Designing a minibinder for Morella rubra RPP13-like protein 1

The target is disease resistance RPP13-like protein 1 from Morella rubra, possibly a single domain of it.

Target sequence: MGWGLENLPSLSELEFGGKSEDVKSFPEAMFLPNSLTRLTISDFPSMESLDNKGLRHLTSLRYLDIFRCPMFKFLPEEGLPASLRYLEINGCPLLEKQLKRRKGKEWCKIAHIPSIRIGGELIWTI

Starting minibinder: QQIFNAEEIVRLVILHEKDDDGYYVVVEIEFKNGRTERLRMPLDVDENGRIIRRPLLERDANGRIHEIMV

Every structure and binding outcome here is computed, and none is measured.

What do R11K and I65V do to the starting design? Binder Arg11, on the first strand, forms a salt bridge with target Glu13, and Ile65, on the fifth, rests against target Leu8.

Prediction: no real change. Lys11 touches Glu13 without the salt bridge, and Val65 still reaches Leu8, so neither original side chain seems essential. The start remains the running best.

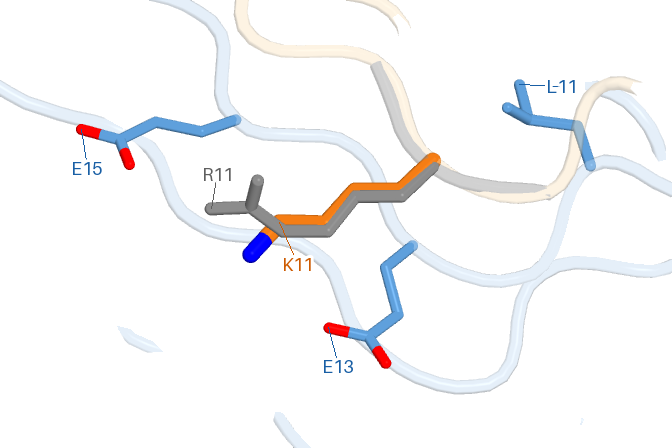
R11K near target Leu11, Glu13 and Glu15, with the old side chain gray, the new one orange and the target blue. The close-ups each come from a single predicted structure, whose polar contacts are dashed; the description keeps to bonds found in a majority of the models.

What if I65V comes with Y23P and I51V? Binder Tyr23, on the second strand, leans on target Ser20, while Ile51, in a loop, grazes Ser20 and Glu21.

Prediction: about level. Pro23 only brushes Ser20 and Val51 only brushes Glu21, suggesting that the tyrosine's contact is worth little.

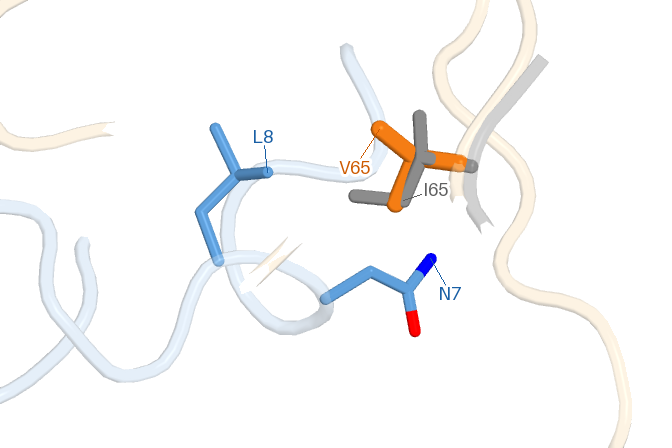
I65V beside target Asn7 and Leu8.

How about T36R and M41L? Both positions lie on the binder's third strand, with no steady target contact.

Prediction: neither gain nor loss. The new residues also stay clear of the target, which probably explains the indifference.

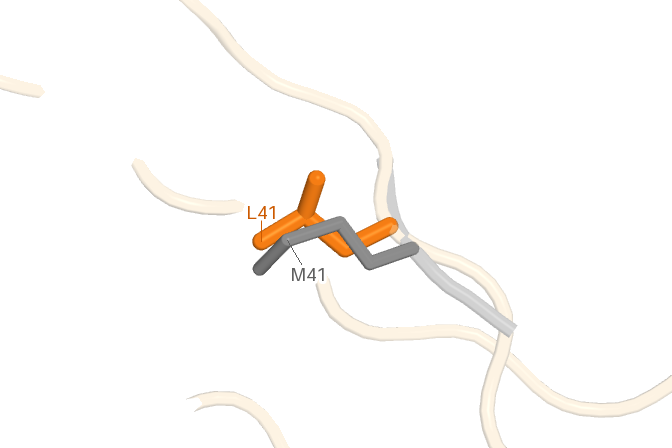
M41L, with no target residue close enough to draw.

What happens with L12R, Y23F and L57M? Binder Leu12 pairs its backbone with target Glu13 and Glu15 and rests against Leu14. Tyr23 meets target Ser20, and Leu57, on the fourth strand, makes a backbone hydrogen bond with target Trp3 and touches Leu8.

Prediction: a large loss. No reliable bound arrangement emerges, so there are no contacts to read. A charged arginine among the target's leucines is a plausible cause, though it is not tested alone.

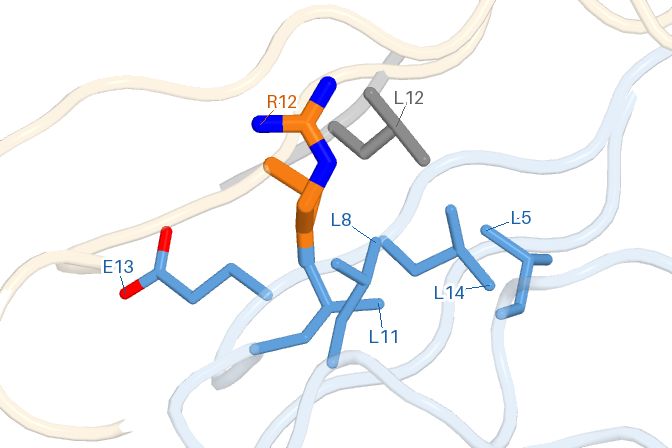
L12R amid target Leu5, Leu8, Leu11, Glu13 and Leu14.

What about A6H, R11Y and L57E? Binder Ala6, in a loop, skims target Asn7, Leu8 and Pro9. Arg11 has its salt bridge to target Glu13, and Leu57 meets Trp3 and Leu8.

Prediction: essentially unchanged. His6 settles against all of Ala6's neighbors and hydrogen-bonds to the Asn7 backbone, and Tyr11 lies against Glu13. Glu57 lets go of the target, and binder Val25 and Leu56 lose Trp3. Gains and losses may cancel.

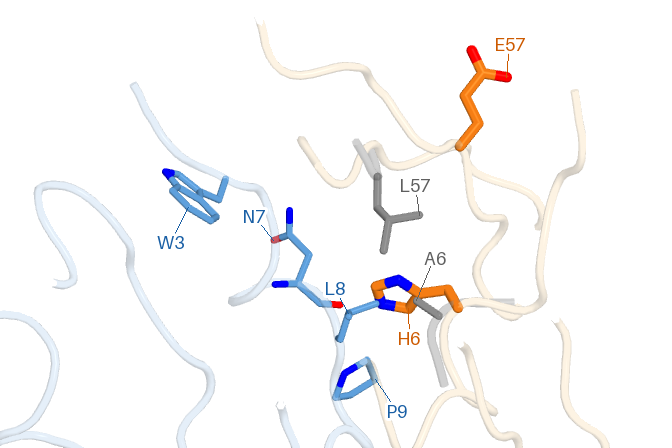
A6H and L57E with target Trp3, Asn7, Leu8 and Pro9.

How do V13K, E17T and L56M fare? Binder Val13 touches target Glu15, the Glu17 backbone hydrogen-bonds to target Ser20, and Leu56 sits against target Trp3.

Prediction: a draw. Lys13 touches Glu15 without forming a salt bridge, Thr17 loses the bond to Ser20, and Met56 shifts to Gly4. Binder Val27 picks up Trp3, perhaps compensating.

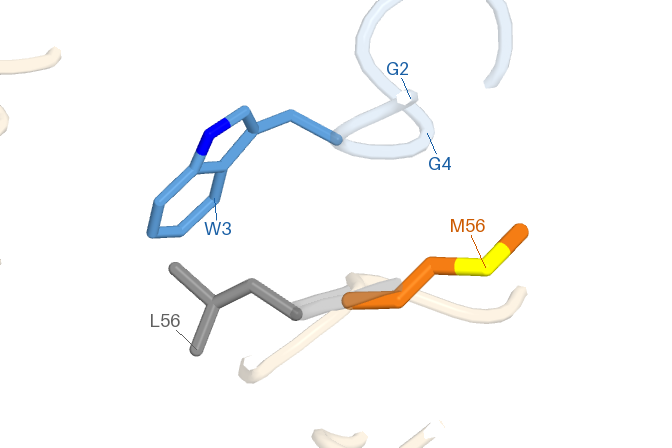
L56M near target Gly2, Trp3 and Gly4.

What follows from R53F and L57Y? Binder Arg53, in a loop, forms a salt bridge with target Glu21, while Leu57 contacts target Trp3 and Leu8.

Prediction: a poorer binder. Phe53 moves to Gly2 and Trp3, Tyr57 has no lasting contact, and binder His16 loses its hydrogen bond to Glu21. Since an earlier design tolerates losing Leu57's contacts, the missing salt bridge may matter, but the substitutions are not separated.

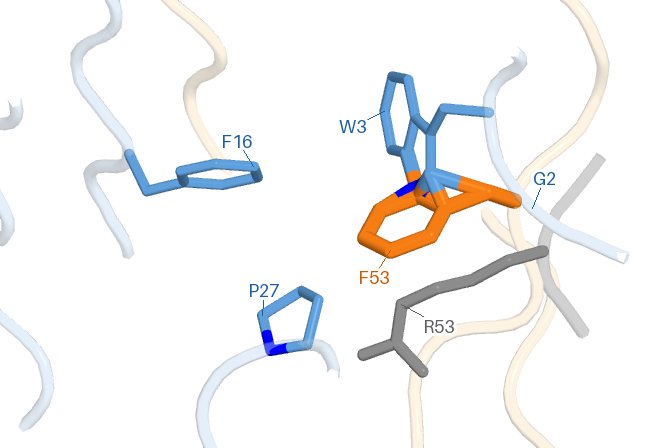
R53F, with the old binder laid onto the new pose, near target Gly2, Trp3, Phe16 and Pro27.

What if Y23P and I51V are joined by L56K? Binder Tyr23 and Ile51 lie by target Ser20, and Leu56 touches target Trp3.

Prediction: much the same. Pro23 hardly reaches Ser20 and Val51 makes no steady contact. Lys56 keeps Trp3, probably because its long hydrocarbon stem can stand in for leucine.

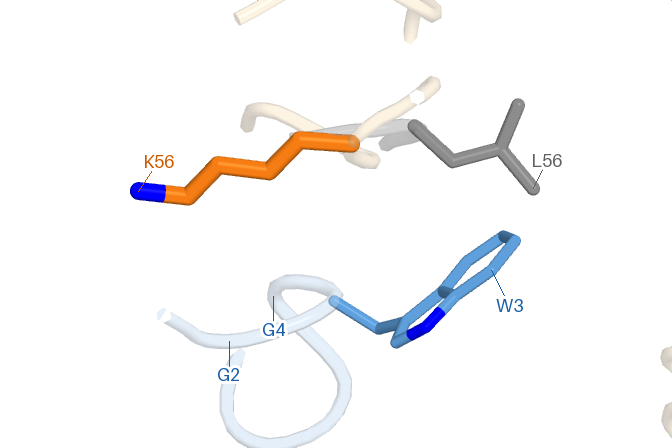
L56K beside target Gly2, Trp3 and Gly4.

Where do A6T, L12N and R54F lead? Binder Ala6 skims target Asn7 through Pro9, Leu12 pairs with the target strand and touches Leu14, and Arg54, on the fourth strand, grazes target Gly2.

Prediction: a far poorer binder. Thr6 reaches Leu8 and Phe54 reaches Trp3, while Asn12 keeps the backbone pairing but touches Leu11 instead of Leu14. As with arginine, the likely problem at position 12 is a polar group in oily surroundings.

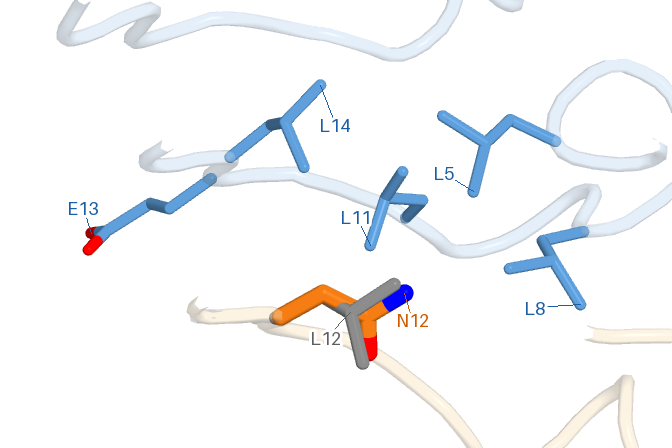
L12N among target Leu5, Leu8, Leu11, Glu13 and Leu14.

What comes of V10L, E17D and K32I? The backbone of binder Val10 pairs with target Ser12 and Glu13, that of Glu17 bonds to target Ser20, and Lys32, in a loop, brushes target Ser10.

Prediction: no clear difference. Leu10 keeps the pairing and adds contact with Ser12, Asp17 forms a salt bridge with Lys19, and Ile32 stays marginal. Binder His16 loses its bond to Glu21, possibly offsetting the additions.

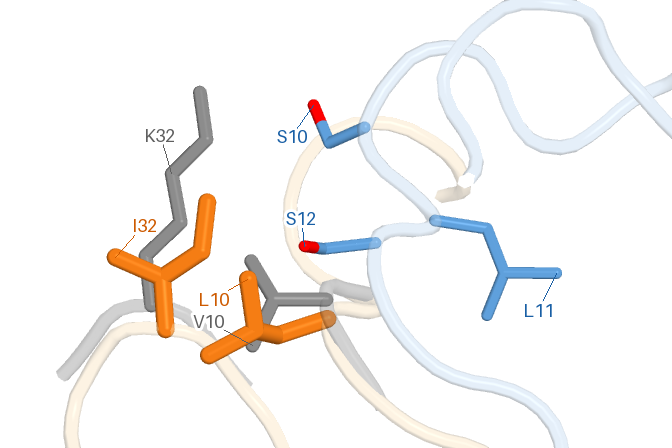
V10L and K32I near target Ser10, Leu11 and Ser12.

What about I3V, V10S and V13I? Binder Ile3, in a loop, has no steady target contact, Val10 pairs with target Ser12 and Glu13, and Val13 touches target Glu15.

Prediction: a loss. The new residues keep the same contacts, and those lost at binder His16 and Tyr23 also vanish in the previous design, so contacts explain little. Serine may support the strand less well than valine or leucine.

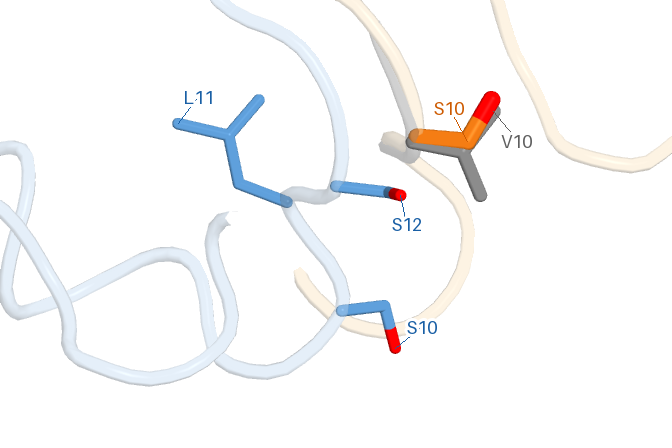
V10S beside target Ser10, Leu11 and Ser12.

How does the binder take A6I, L12Y and I14L? Its Ala6 skims target Asn7 through Pro9, and Leu12 touches target Leu14. Ile14 pairs with target Glu15 and Gly17 and nestles against Trp3 and Phe16.

Prediction: this is a poorer binder. Ile6 meets Leu8 and Pro9, Tyr12 meets Leu5, Leu8 and Leu14, and binder Leu14 retains the isoleucine's contacts. More contact does not help here, perhaps because tyrosine is too bulky or polar for the leucine patch.

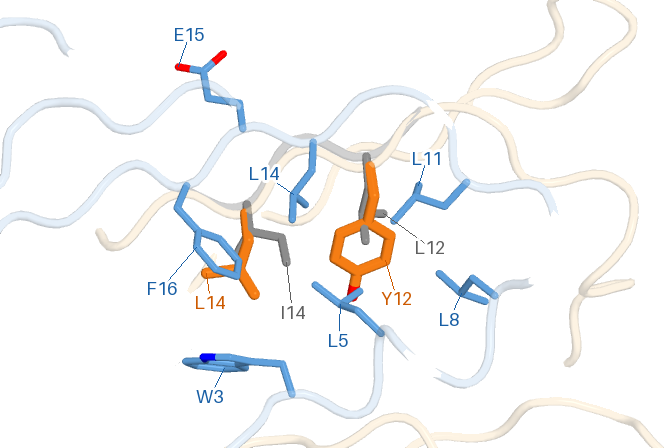
L12Y and I14L with target Trp3, Leu5, Leu8, Leu11, Leu14, Glu15 and Phe16.

What do R54H and L56R do together? Binder Arg54 grazes target Gly2, and Leu56 rests against target Trp3.

Prediction: a gain, and both carry forward into a new running best. His54 hydrogen-bonds to the Met1 backbone and touches Gly2 and Trp3. Arg56 lies along Met1, Trp3 and Gly4, bonds to the Gly2 backbone and forms a salt bridge with Glu6, while binder Val70 also reaches Met1. Arginine's reach and hydrogen-bonding tip may supply what methionine and lysine do not, although the credit belongs to the pair.

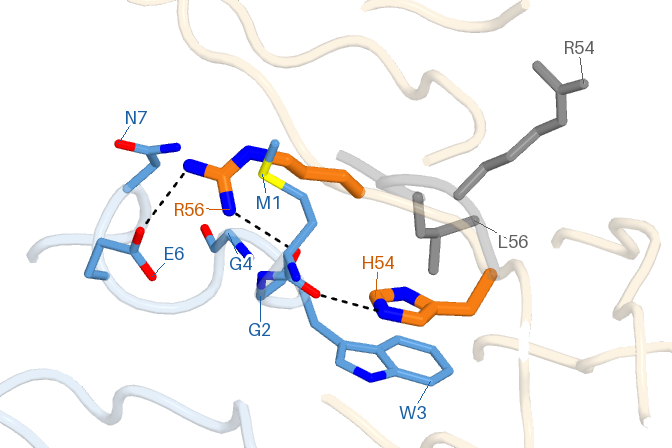
L56R and R54H with target Met1, Gly2, Trp3, Gly4, Glu6 and Asn7.

What happens when Q2F, I51V and I65V are added? In the running best, binder Gln2, in a loop, has no steady target contact, Ile51 touches target Val23, and Ile65 touches target Leu8.

Prediction: a better binder, which becomes the running best with all three substitutions. Val51 touches Ser20 and makes a backbone hydrogen bond with it, and binder His16 gains Lys19 and Glu21. Val65 keeps Leu8, and Phe2 stays away from the target. Both valines appear earlier in designs with no gain, so any benefit from them may depend on His54 and Arg56, and Phe2 could act indirectly.

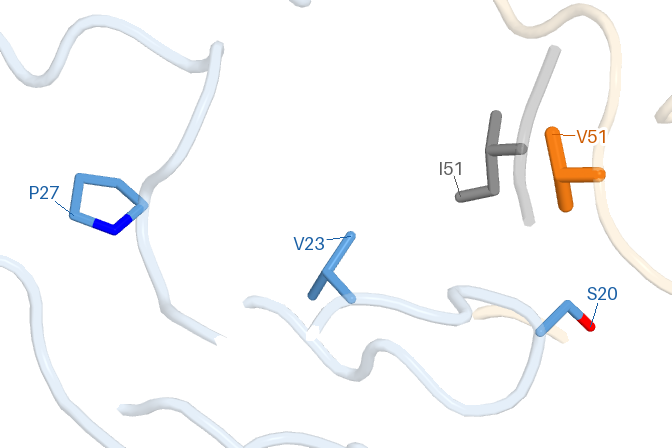
I51V near target Ser20, Val23 and Pro27.

What about E7A and E58H? Binder Glu7, in a loop, rests on target Pro9 and bonds through its backbone to Ser10, while Glu58, on the fourth strand, grazes target Asn7.

Prediction: a loss against the running best. Ala7 keeps the backbone bond but gives up Pro9, likely because it is too short. His58 remains marginal, and binder His16 loses Lys19 and Glu21.

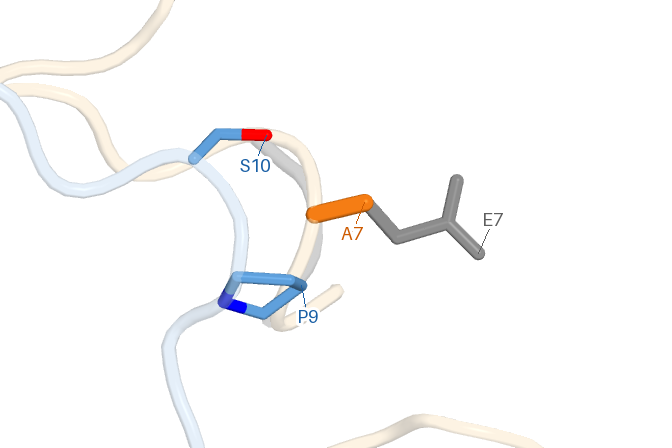
E7A beside target Pro9 and Ser10.

How do R50S and V70F fare? Binder Arg50, in a loop, forms a salt bridge with target Asp22, and Val70, on the fifth strand, touches target Met1.

Prediction: a poorer binder. Ser50 only brushes Asp22, Phe70 leaves Met1, and binder His16 loses Lys19, Ser20 and Glu21. Weakened holds at both ends of the site probably contribute.

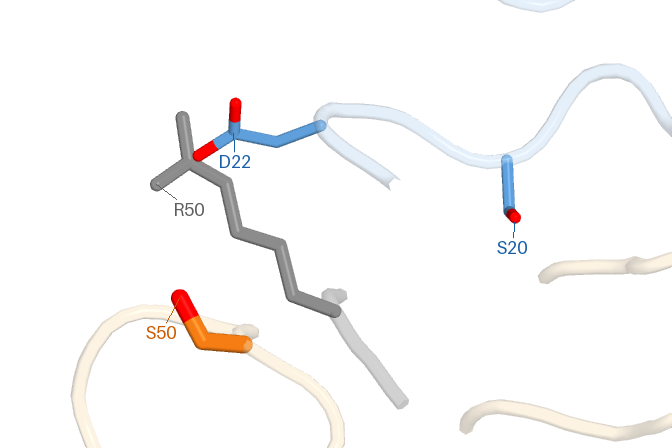
R50S near target Ser20 and Asp22.

The best design overall carries Q2F, I51V, R54H, L56R and I65V. It is a far better predicted binder than the start, with a confidently modelled interface.

Final sequence: QFIFNAEEIVRLVILHEKDDDGYYVVVEIEFKNGRTERLRMPLDVDENGRVIRHPRLERDANGRVHEIMV

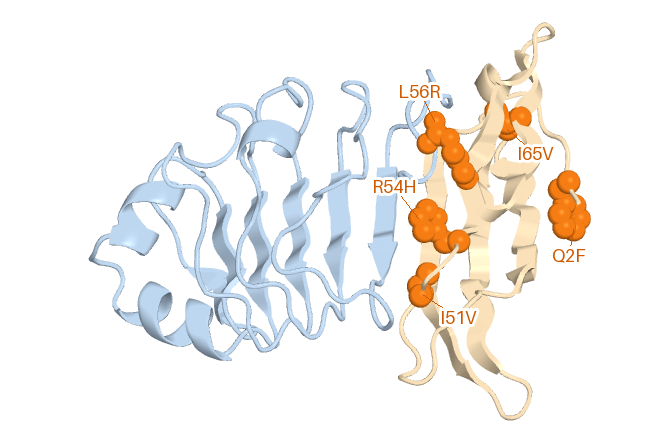
The final complex, with the target pale blue, the binder pale orange and side chains that differ from the start as orange spheres.

The predictions favor a binder whose residues 9 to 16 pair backbones with target Leu11 through Gly17. Along that stretch, they favor valine or leucine at 10, leucine at 12 facing the target's leucines, isoleucine at 14 against Trp3 and Phe16, and histidine at 16 by the Gly18 to Glu21 loop. Binder position 11 is more forgiving.

On one flank, the models favor binder His54 and Arg56, which combine packing with polar bonds around target Met1 through Glu6, supported by Leu57 and Val65 on target Leu8 and Val70 on Met1. On the other, they favor binder Val51 at target Ser20 and a positive Arg50 at Asp22.

Designs with polar or bulky residues at binder position 12, serine at 10, shortened side chains at 7 or 50, or phenylalanine at 53 or 70 all show predicted losses. These look best avoided, though each is tested only alongside other substitutions.